# Reading an Antibody Interface on a Helix-Turn-Helix Regulator

The site studied here holds the only tryptophan in its protein, a broad aromatic side chain on a helix, bordered by acidic and basic residues. A binder has to cover that greasy patch and also answer the charges around it. The target is a helix-turn-helix transcriptional regulator from Rhizobium meliloti, and the sequence shown may be a single domain of it. The binder is an antibody Fv, made of a heavy-chain variable domain (VH) and a light-chain variable domain (VL).

Target sequence: MNQQDCIERLRMRPAPRTFGHYDHNYQTISERQKEIIWLLSTGKEHQDIAEMLGICLMTVTRHLQRAKNATGCPTTTALIAHCLRRGIIQ

Starting design: VH: EVQLVESGGVVVQPGGSLRLSCAASGFTLSRYTMSWVRQAPGKGLEWVSLISLVLSSKYYADSVKGRFTISRDNSKNSLYLQMSSLRAEDTALYYCASGGVYRSGGEKYRMDVWGKGTTVTVSS VL: DIQMTQSPSSLSASVGDRVTITCQASQVIIIDVNWYQQKPGKAPKLLIYDASNLQTGVPSRFSGSGSGTDFTFTISSLQPEDIATYYCQQKDDEPRTFGPGTKVDIK

Here is the predicted structure of the unmutated complex.
């Protein structure tokens, strides 16, 4: 299974989106998600992160989407800023 | 030559504590994901714990969470597993293993180094 | 946590036979599955990573395929030195989990 096959299978399963007043839901970001978010904050690209963690690229993306859903952040930029402001990463 | 050597396995009483050590040679342990994997007599492999190269994030199997602590000492190029509140079901051969990716000559390679294991027996 | 199951739990085959082992994940994962070989009294050895990639130095008779929940490991022509127990392991999420293993013997 190559990187392109991984991408194709993810496109068949769109992630649900949630948003609302209770999006102050402060679900704990997992340790794996913190690792990924921290690496992004240092300028690593998704492909670099996948290589460093030994997982496929789309699994990195899936973890990021889960973290965005858990925090109510609409973008990866917002997610990184949220985590820095809240002290979730440093 | 790359090598991992586990030590510290002994017979202990239920409820007891024990620290396992794993010394790496031939490579820098902190550049790779490090894990403990155990195998009870006559049983399959069970992943126990992992410490990542990033943030030193620590992960545990549910069966050991709250009782075991993984750590590493980069100055000694060593990995540790501090075990407490030991139970009979923790009896196993404990392996230290490394994973991750390294590059050589422009090619990407998968790290796969295991020790021979150290035996922990929990019995009264 | 993602549970992994394997089929069969054991098998016996003749030298030269094609051997197929399957592994199922309890949740949809992408391709983050490894296959390990463990010979009696030895540490496990990585054969296949990320569902289908052959580890360096591993004979080409070993192969893997699959995605989602169903993963397959194949030995195209069983050799006497392939007597071992084979494990799948998912690494899509932590904690990682191994399948229960498949013991392969020669008739």
């Amino acid at each position: 299974m190559n990187q392109q096959d991984c991408i194709e299978r993810l496109r068949m399963r769109p992630a649900p989106r949630t948003f609302g007043h209770y999006d102050h839901n402060y679900q704990t970001i997992s340790e794996r998600q913190k690792e990924i978010i921290w690496l992004l904050s240092t300028g690593k690209e998704h492909q670099d992160i996948a290589e460093m963690l030994g997982i496929c690229l789309m699994t990195v993306t899936r973890h990021l989407q889960r973290a965005k859903n858990a925090t109510g952040c609409p973008t990866t930029t917002a997610l990184i800023a949220h985590c820095l402001r809240r002290g979730i990463i440093q | 030559e790359v090598q991992l050597v586990e030590s510290g396995g002994v017979v202990v009483q239920p409820g007891g504590s024990l620290r396992l050590s794993c010394a790496a040679s031939g490579f820098t342990l902190s550049r790779y994901t490090m894990s403990w994997v155990r195998q009870a007599p006559g049983k399959g492999l069970e992943w126990v714990s992992l410490i990542s190269l990033v943030l030193s994030s620590k992960y545990y199997a549910d069966s050991v969470k709250g009782r075991f602590t993984i750590s590493r000492d980069n100055s000694k190029n060593s990995l540790y597993l501090q075990m407490s509140s030991l139970r009979a079901e923790d009896t196993a051969l404990y392996y230290c293993a490394s994973g991750g990716v390294y590059r050589s000559g422009g090619e990407k390679y998968r790290m796969d180094v295991w020790g021979k294991g150290t035996t922990v027996t929990v019995s009264s | 946590d993602i549970q992994m199951t394997q089929s069969p739990s054991s098998l016996s085959a003749s030298v030269g036979d094609r051997v197929t082992i399957t592994c199922q994940a309890s949740q949809v994962i992408i391709i983050d599955v490894n296959w390990y070989q463990q010979k009696p009294g030895k540490a496990p050895k990585l054969l296949i990573y990320d569902a289908s990639n052959l580890q360096t130095g591993v004979p080409s008779r070993f192969s893997g395929s699959g995605s989602g929940t169903d993963f397959t490991f194949t030995i195209s022509s069983l050799q006497p030195e392939d007597i071992a127990t084979y494990y799948c392991q998912q690494k899509d999420d932590e904690p990682r989990t191994f399948g229960p293993g498949t013991k392969v013997d020669i008739k």

Residues are numbered sequentially along each chain as shown, not by an antibody numbering scheme.

The tryptophan is target Trp38. In the starting design, VH covers it with Val54 and Leu55 of CDR-H2, while Ser52 and Tyr59 hydrogen-bond to target Glu35. CDR-H3 reaches target Glu51, where Arg103 forms a salt bridge. VL takes the other side: CDR-L1 lies along target Ile55, Cys56, Met58 and Arg62, and the acidic residues of CDR-L3 face target Arg32 and Arg62.

Every structure and every effect on binding described below is computed from models, and none has been measured. Each step makes a substitution in the best design so far, called the baseline, and a substitution is kept only if the prediction favors it.

## Step 1: D32E in VL

Replacing Asp32 of CDR-L1 with glutamate leaves predicted affinity about the same, so the baseline remains the starting design. Asp32 sits against target Ile55 and uses its side chain to hydrogen-bond to the Cys56 backbone and to Thr59. Glu32 keeps all of this and adds contact with Thr59. Nearby, VL Asp93 gives up its contact with target His63 but gains a hydrogen bond to the Arg32 backbone, and VL Glu94 loses some contact with Arg32. The likely reason for so small an effect is that glutamate has the same charge and is only slightly longer.

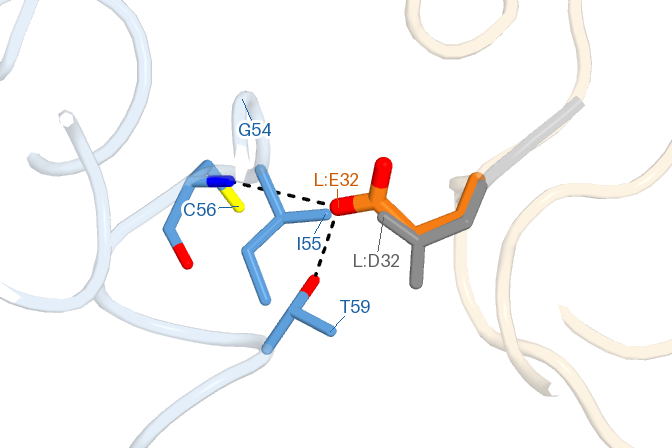
Close-up of D32E in VL, with the old side chain in gray, the new one in orange and target residues Gly54, Ile55, Cys56 and Thr59 in blue; the old binder is laid onto the new pose. Each close-up shows one of several predicted models, with close polar atoms joined by dashes; the text goes by what most predictions agree on, which may be fewer bonds.

## Step 2: T33F in VH

With phenylalanine in place of Thr33 in CDR-H1, the modelled interface improves, and T33F is carried into the baseline. Thr33 has no steady contact with the target. Phe33 rests against target Leu53 and Gly54. Other VH residues gain as well: Leu53 touches target Met52, Ser57 hydrogen-bonds to Glu35, and Lys108 forms a salt bridge with Glu51. A plausible reason is that a large nonpolar ring now covers a surface that threonine left unused.

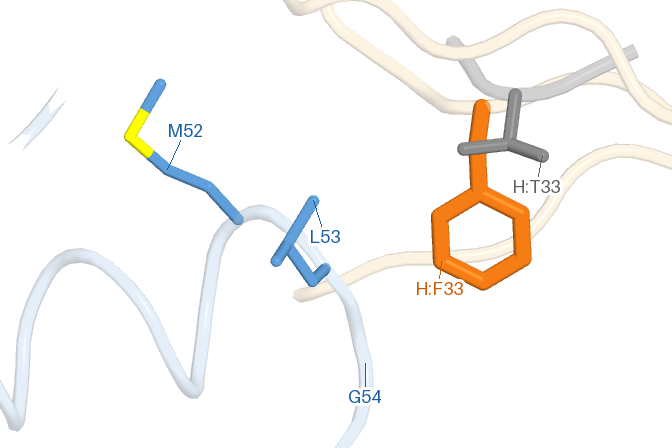
Close-up of T33F in VH, with target residues Met52, Leu53 and Gly54.

## Step 3: S52D in VH

Aspartate at position 52 of CDR-H2 is expected to reduce affinity, and the baseline keeps serine. Ser52 hydrogen-bonds to target Glu35. Asp52 still touches that residue, but now as one negative charge beside another. Three other VH contacts disappear: Phe33 with target Gly54, Val54 with Glu35, and the hydrogen bond from Ser57 to Glu35. Repulsion between the two acids is the probable cause.

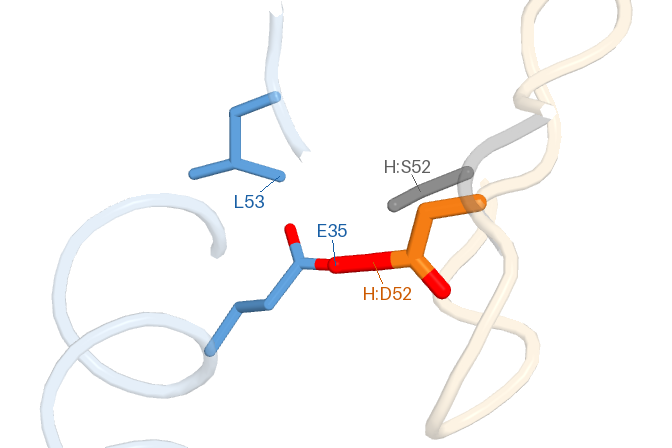
Close-up of S52D in VH, with target residues Glu35 and Leu53.

## Step 4: R96W in VL

Tryptophan in place of Arg96 in CDR-L3 is predicted to impair binding, so arginine stays in the baseline. Arg96 lies near target Arg32, a like charge, yet its side chain also hydrogen-bonds to the backbone of target Leu53. Trp96 only grazes both residues. Across the interface, VH Ser57 loses its hydrogen bond and its contact with Glu35, and VH Tyr59 loses contact there too. The missing bond to the Leu53 backbone probably contributes to the decline.

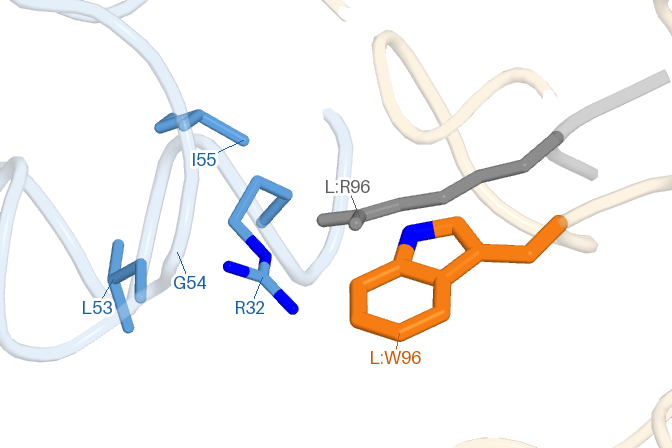
Close-up of R96W in VL, with target residues Arg32, Leu53, Gly54 and Ile55.

## Step 5: S52T in VH

Predicted affinity decreases when Ser52 becomes threonine, and the baseline is unchanged. The local picture looks favorable: Thr52 keeps the hydrogen bond to target Glu35 and adds contact with it, and VH Tyr59 gains a hydrogen bond to the Glu31 backbone. The losses are at neighboring positions, where VH Val54 no longer touches Glu35 and Ser57 loses both its hydrogen bond and its contact with that residue. Threonine's extra methyl group may crowd this spot.

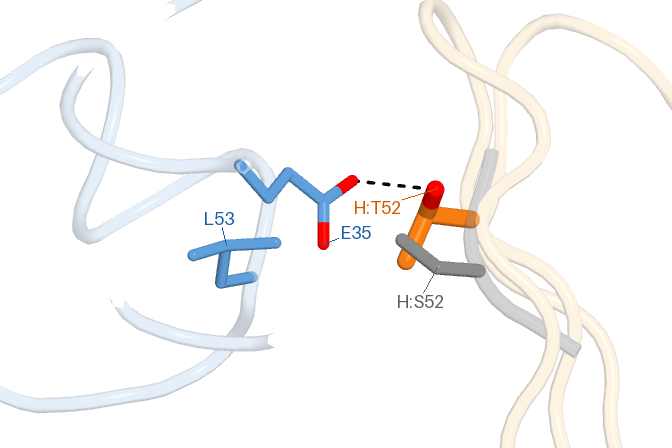
Close-up of S52T in VH, with target residues Glu35 and Leu53.

## Step 6: D32Q in VL

Changing Asp32 to glutamine causes a large predicted loss of affinity, and aspartate remains in the baseline. In this baseline Asp32 touches target Ile55, Cys56 and Thr59, with side-chain hydrogen bonds to the Cys56 backbone and to Thr59. The model cannot place the glutamine variant reliably, so it offers no new contacts to compare. Glutamine is almost the same size as the glutamate of step 1, which points to the missing negative charge, although the contacts listed do not show why that charge matters so much.

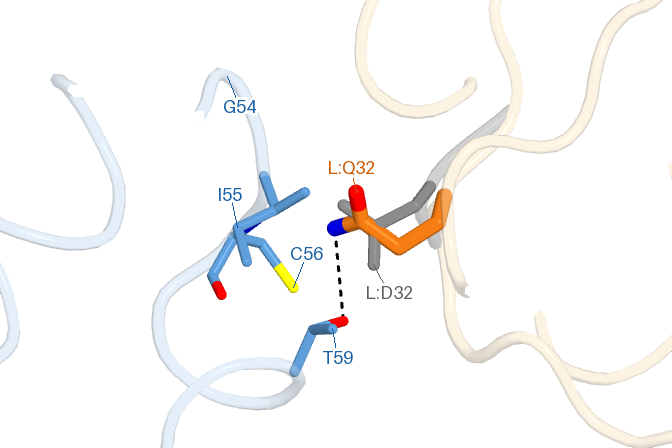
Close-up of D32Q in VL, with target residues Gly54, Ile55, Cys56 and Thr59.

## Step 7: S57Q in VH

Glutamine at position 57 of CDR-H2 brings no real change in predicted affinity, and serine is retained. Ser57 hydrogen-bonds to target Glu35 and touches it. Gln57 still touches Glu35 but hydrogen-bonds to Glu31 instead. VH Val54 and Tyr59 each lose contact with Glu35. The longer polar side chain seems to exchange one acidic partner for another, with gains and losses roughly in balance.

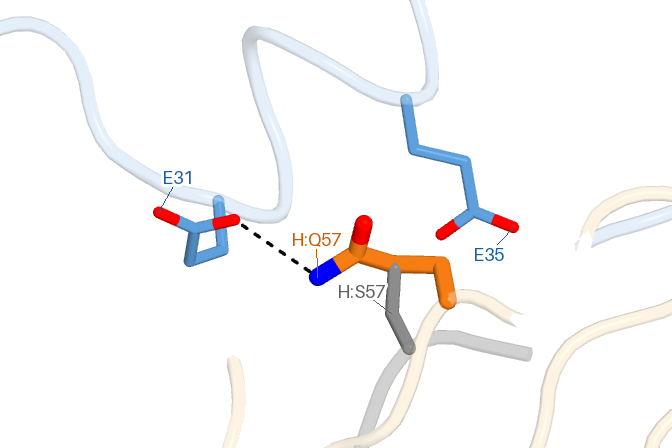
Close-up of S57Q in VH, with target residues Glu31 and Glu35.

## Step 8: I30D in VL

Aspartate in place of Ile30 in CDR-L1 is expected to reduce affinity, and the baseline stands. Ile30 makes nonpolar contact with target Cys56 and Met58 and lies along Arg62. Asp30 keeps the Met58 contact and forms a salt bridge with Arg62, and VL Asp92 gains a hydrogen bond to Thr59. Contact with Cys56 is lost, however, and on the VH side Val54, Ser57 and Tyr59 all lose interactions with Glu35. The new salt bridge apparently does not repay the loss of a nonpolar side chain here.

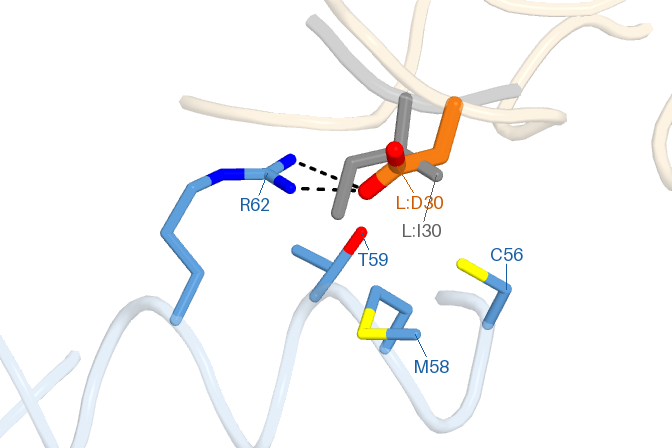
Close-up of I30D in VL, with target residues Cys56, Met58, Thr59 and Arg62.

## Step 9: K108F in VH

The modelled interface deteriorates sharply when Lys108 of CDR-H3 becomes phenylalanine, so lysine stays. Lys108 lies against target Glu51 and forms a salt bridge with it. For the phenylalanine variant the model gives no dependable placement. Phenylalanine has no charge to offer Glu51, which is a likely part of the problem.

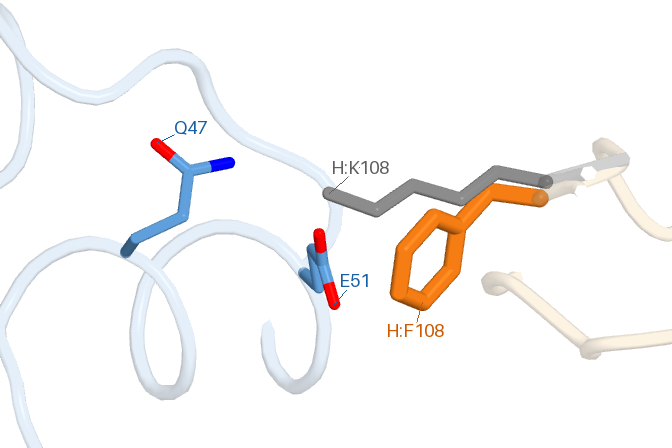
Close-up of K108F in VH, with the variant laid onto the earlier design's pose and target residues Gln47 and Glu51 shown.

## Step 10: F33E in VH

Glutamate at position 33, where the baseline has the phenylalanine from step 2, is predicted to impair binding, and Phe33 is kept. Phe33 covers target Leu53 and Gly54. Glu33 gives up both contacts for a salt bridge with Arg32, and VH Val101 loses its contact with Glu51. As at VL position 30, a gained salt bridge does not make up for lost nonpolar contact, perhaps because this part of the surface suits an uncharged ring better.

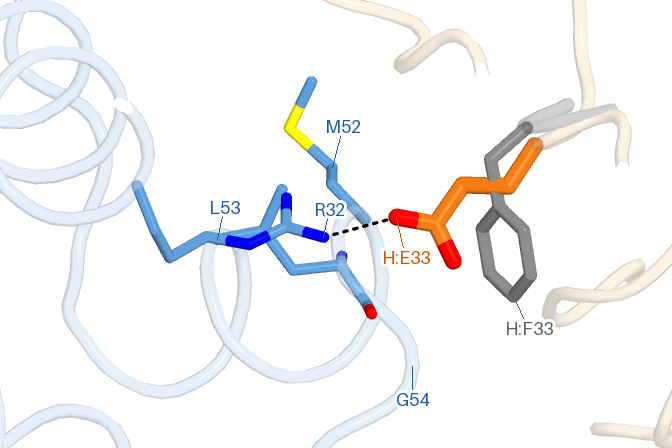
Close-up of F33E in VH, with target residues Arg32, Met52, Leu53 and Gly54.

## Step 11: G100E in VH

Putting glutamate in place of Gly100 in CDR-H3 sharply lowers predicted affinity, and glycine remains in the baseline. Gly100 makes only marginal contact with target Glu51. The model does not settle on a trustworthy arrangement for the variant, so the result cannot be traced to particular contacts. A second negative charge close to Glu51 would be expected to repel it.

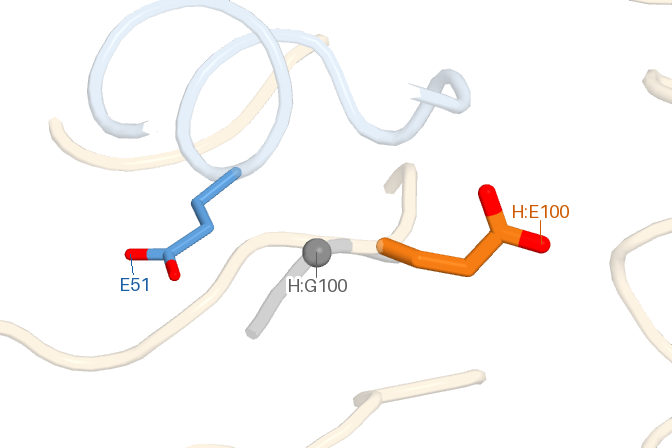
Close-up of G100E in VH, with target residue Glu51.

## Step 12: R96G in VL

Predicted affinity decreases with glycine at position 96, and the baseline keeps Arg96. Glycine has no side chain to replace arginine's hydrogen bond to the target Leu53 backbone, and it makes no lasting contact of its own. VL Lys91 also loses its hydrogen bond to the Gly54 backbone, and VH Tyr59 loses contact with Glu35. Both glycine and the tryptophan of step 4 lose the bond to Leu53, so that bond probably outweighs the drawback of placing arginine near Arg32.

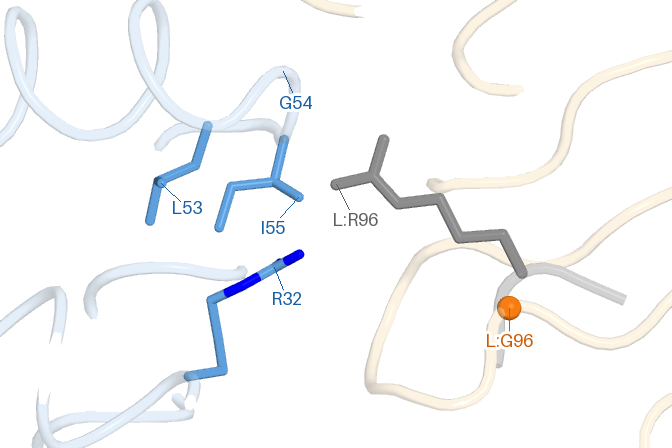
Close-up of R96G in VL, with target residues Arg32, Leu53, Gly54 and Ile55.

## Step 13: I29K in VL

Lysine in place of Ile29 in CDR-L1 is expected to enhance affinity by a large margin, and I29K joins T33F in the baseline. Ile29 just brushes target Arg62. Lys29 lies against Arg62 more fully, despite the like charge. In VH, Val54 gains contact with target Leu53, Leu55 with Lys34, and Ser57 a hydrogen bond to Glu31. Against that, VH Tyr59 loses contact with Glu31, and VL Ile30 loses contact with Cys56 and Arg62. The local contacts do not account for so large a gain, since two positive charges side by side would normally be unfavorable.

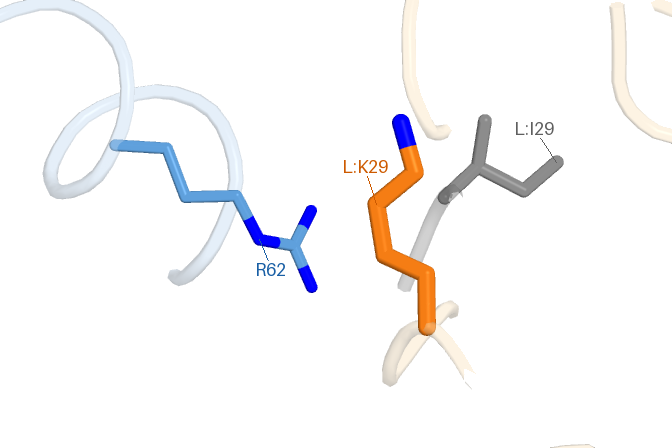
Close-up of I29K in VL, with target residue Arg62.

## Step 14: L53Y in VH

Tyrosine at position 53 of CDR-H2 is predicted to impair binding severely, and leucine stays in the baseline. VH Leu53 touches target Met52. Tyr53 keeps that contact and adds a hydrogen bond to the Met52 backbone, so the substituted position itself appears to gain. The damage is elsewhere: VH Arg110 loses its salt bridge with Glu51, and VL Asp93 loses its salt bridge with Arg32. Tyrosine's greater bulk may shift how the binder sits.

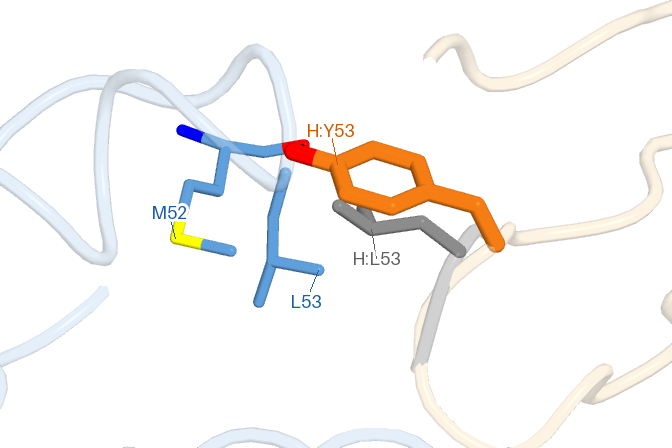
Close-up of L53Y in VH, with target residues Met52 and Leu53.

## Step 15: V54I in VH

Isoleucine in place of Val54 in CDR-H2 greatly reduces predicted affinity, and the baseline keeps valine. Val54 touches target Glu35, Trp38, Leu39 and Leu53. Ile54 keeps the first three and loses Leu53. VH Ser57 and Tyr59 lose their contacts with Glu35, including the tyrosine's hydrogen bond. Isoleucine is larger by a single carbon, so the fit here may be too tight for even that.

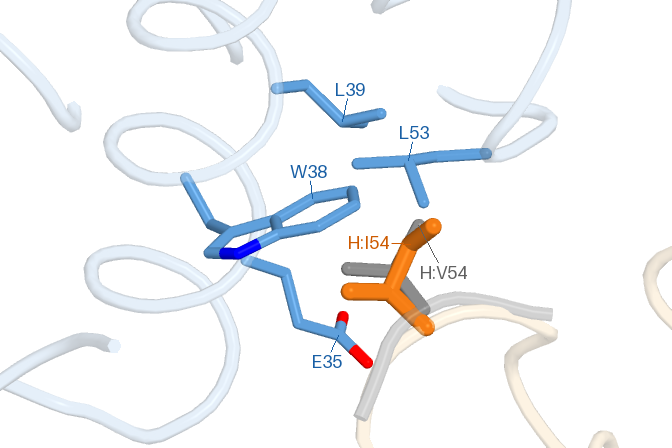
Close-up of V54I in VH, with target residues Glu35, Trp38, Leu39 and Leu53.

## The final design

The best design overall is the baseline from step 13, which differs from the start by T33F in VH and I29K in VL. Its affinity is predicted to be far higher than that of the starting design, and its interface is modelled with confidence.

Final design: VH: EVQLVESGGVVVQPGGSLRLSCAASGFTLSRYFMSWVRQAPGKGLEWVSLISLVLSSKYYADSVKGRFTISRDNSKNSLYLQMSSLRAEDTALYYCASGGVYRSGGEKYRMDVWGKGTTVTVSS VL: DIQMTQSPSSLSASVGDRVTITCQASQVKIIDVNWYQQKPGKAPKLLIYDASNLQTGVPSRFSGSGSGTDFTFTISSLQPEDIATYYCQQKDDEPRTFGPGTKVDIK

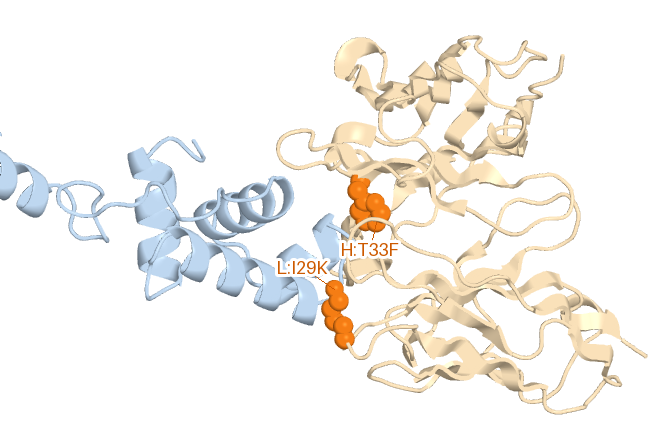
The whole final complex, with the target in pale blue, the binder in pale orange and the side chains that differ from the start as orange spheres.

## What this target wants from a binder

The predictions favor a closely fitted nonpolar strip in VH. Position 33 does best with phenylalanine, over target Leu53 and Gly54; threonine and glutamate both rank lower. At position 54, valine suits the surface formed by Trp38, Leu39 and Leu53, and isoleucine is already too much. Leucine is preferred to tyrosine at position 53. VH Leu55 also covers Trp38, though it is never varied.

Around target Glu35, the predictions favor a small, neutral serine at VH position 52, since both an added charge and an added methyl group cost affinity. Position 57 is more forgiving and accepts serine or glutamine. Near target Glu51, they favor lysine at VH position 108 and disfavor glutamate at position 100. VH Arg110 also forms a salt bridge with Glu51 in the final model, but it is not tested directly.

In VL, position 32 calls for an acid, either aspartate or glutamate, and not glutamine. Position 30 prefers isoleucine to aspartate, even with Arg62 within reach. Arginine at position 96 ranks above both tryptophan and glycine, probably through its hydrogen bond to the target backbone. Lysine at position 29 is strongly favored over isoleucine, for reasons the contacts leave open. The acidic residues at VL positions 92 to 94 pair with Arg32 and Arg62, and keeping them is sensible but untested.

What the predictions warn against is negative charge beside Glu35 or Glu51, extra bulk in CDR-H2 at positions 52 to 54, and giving up nonpolar contact for a new salt bridge at VH position 33 or VL position 30.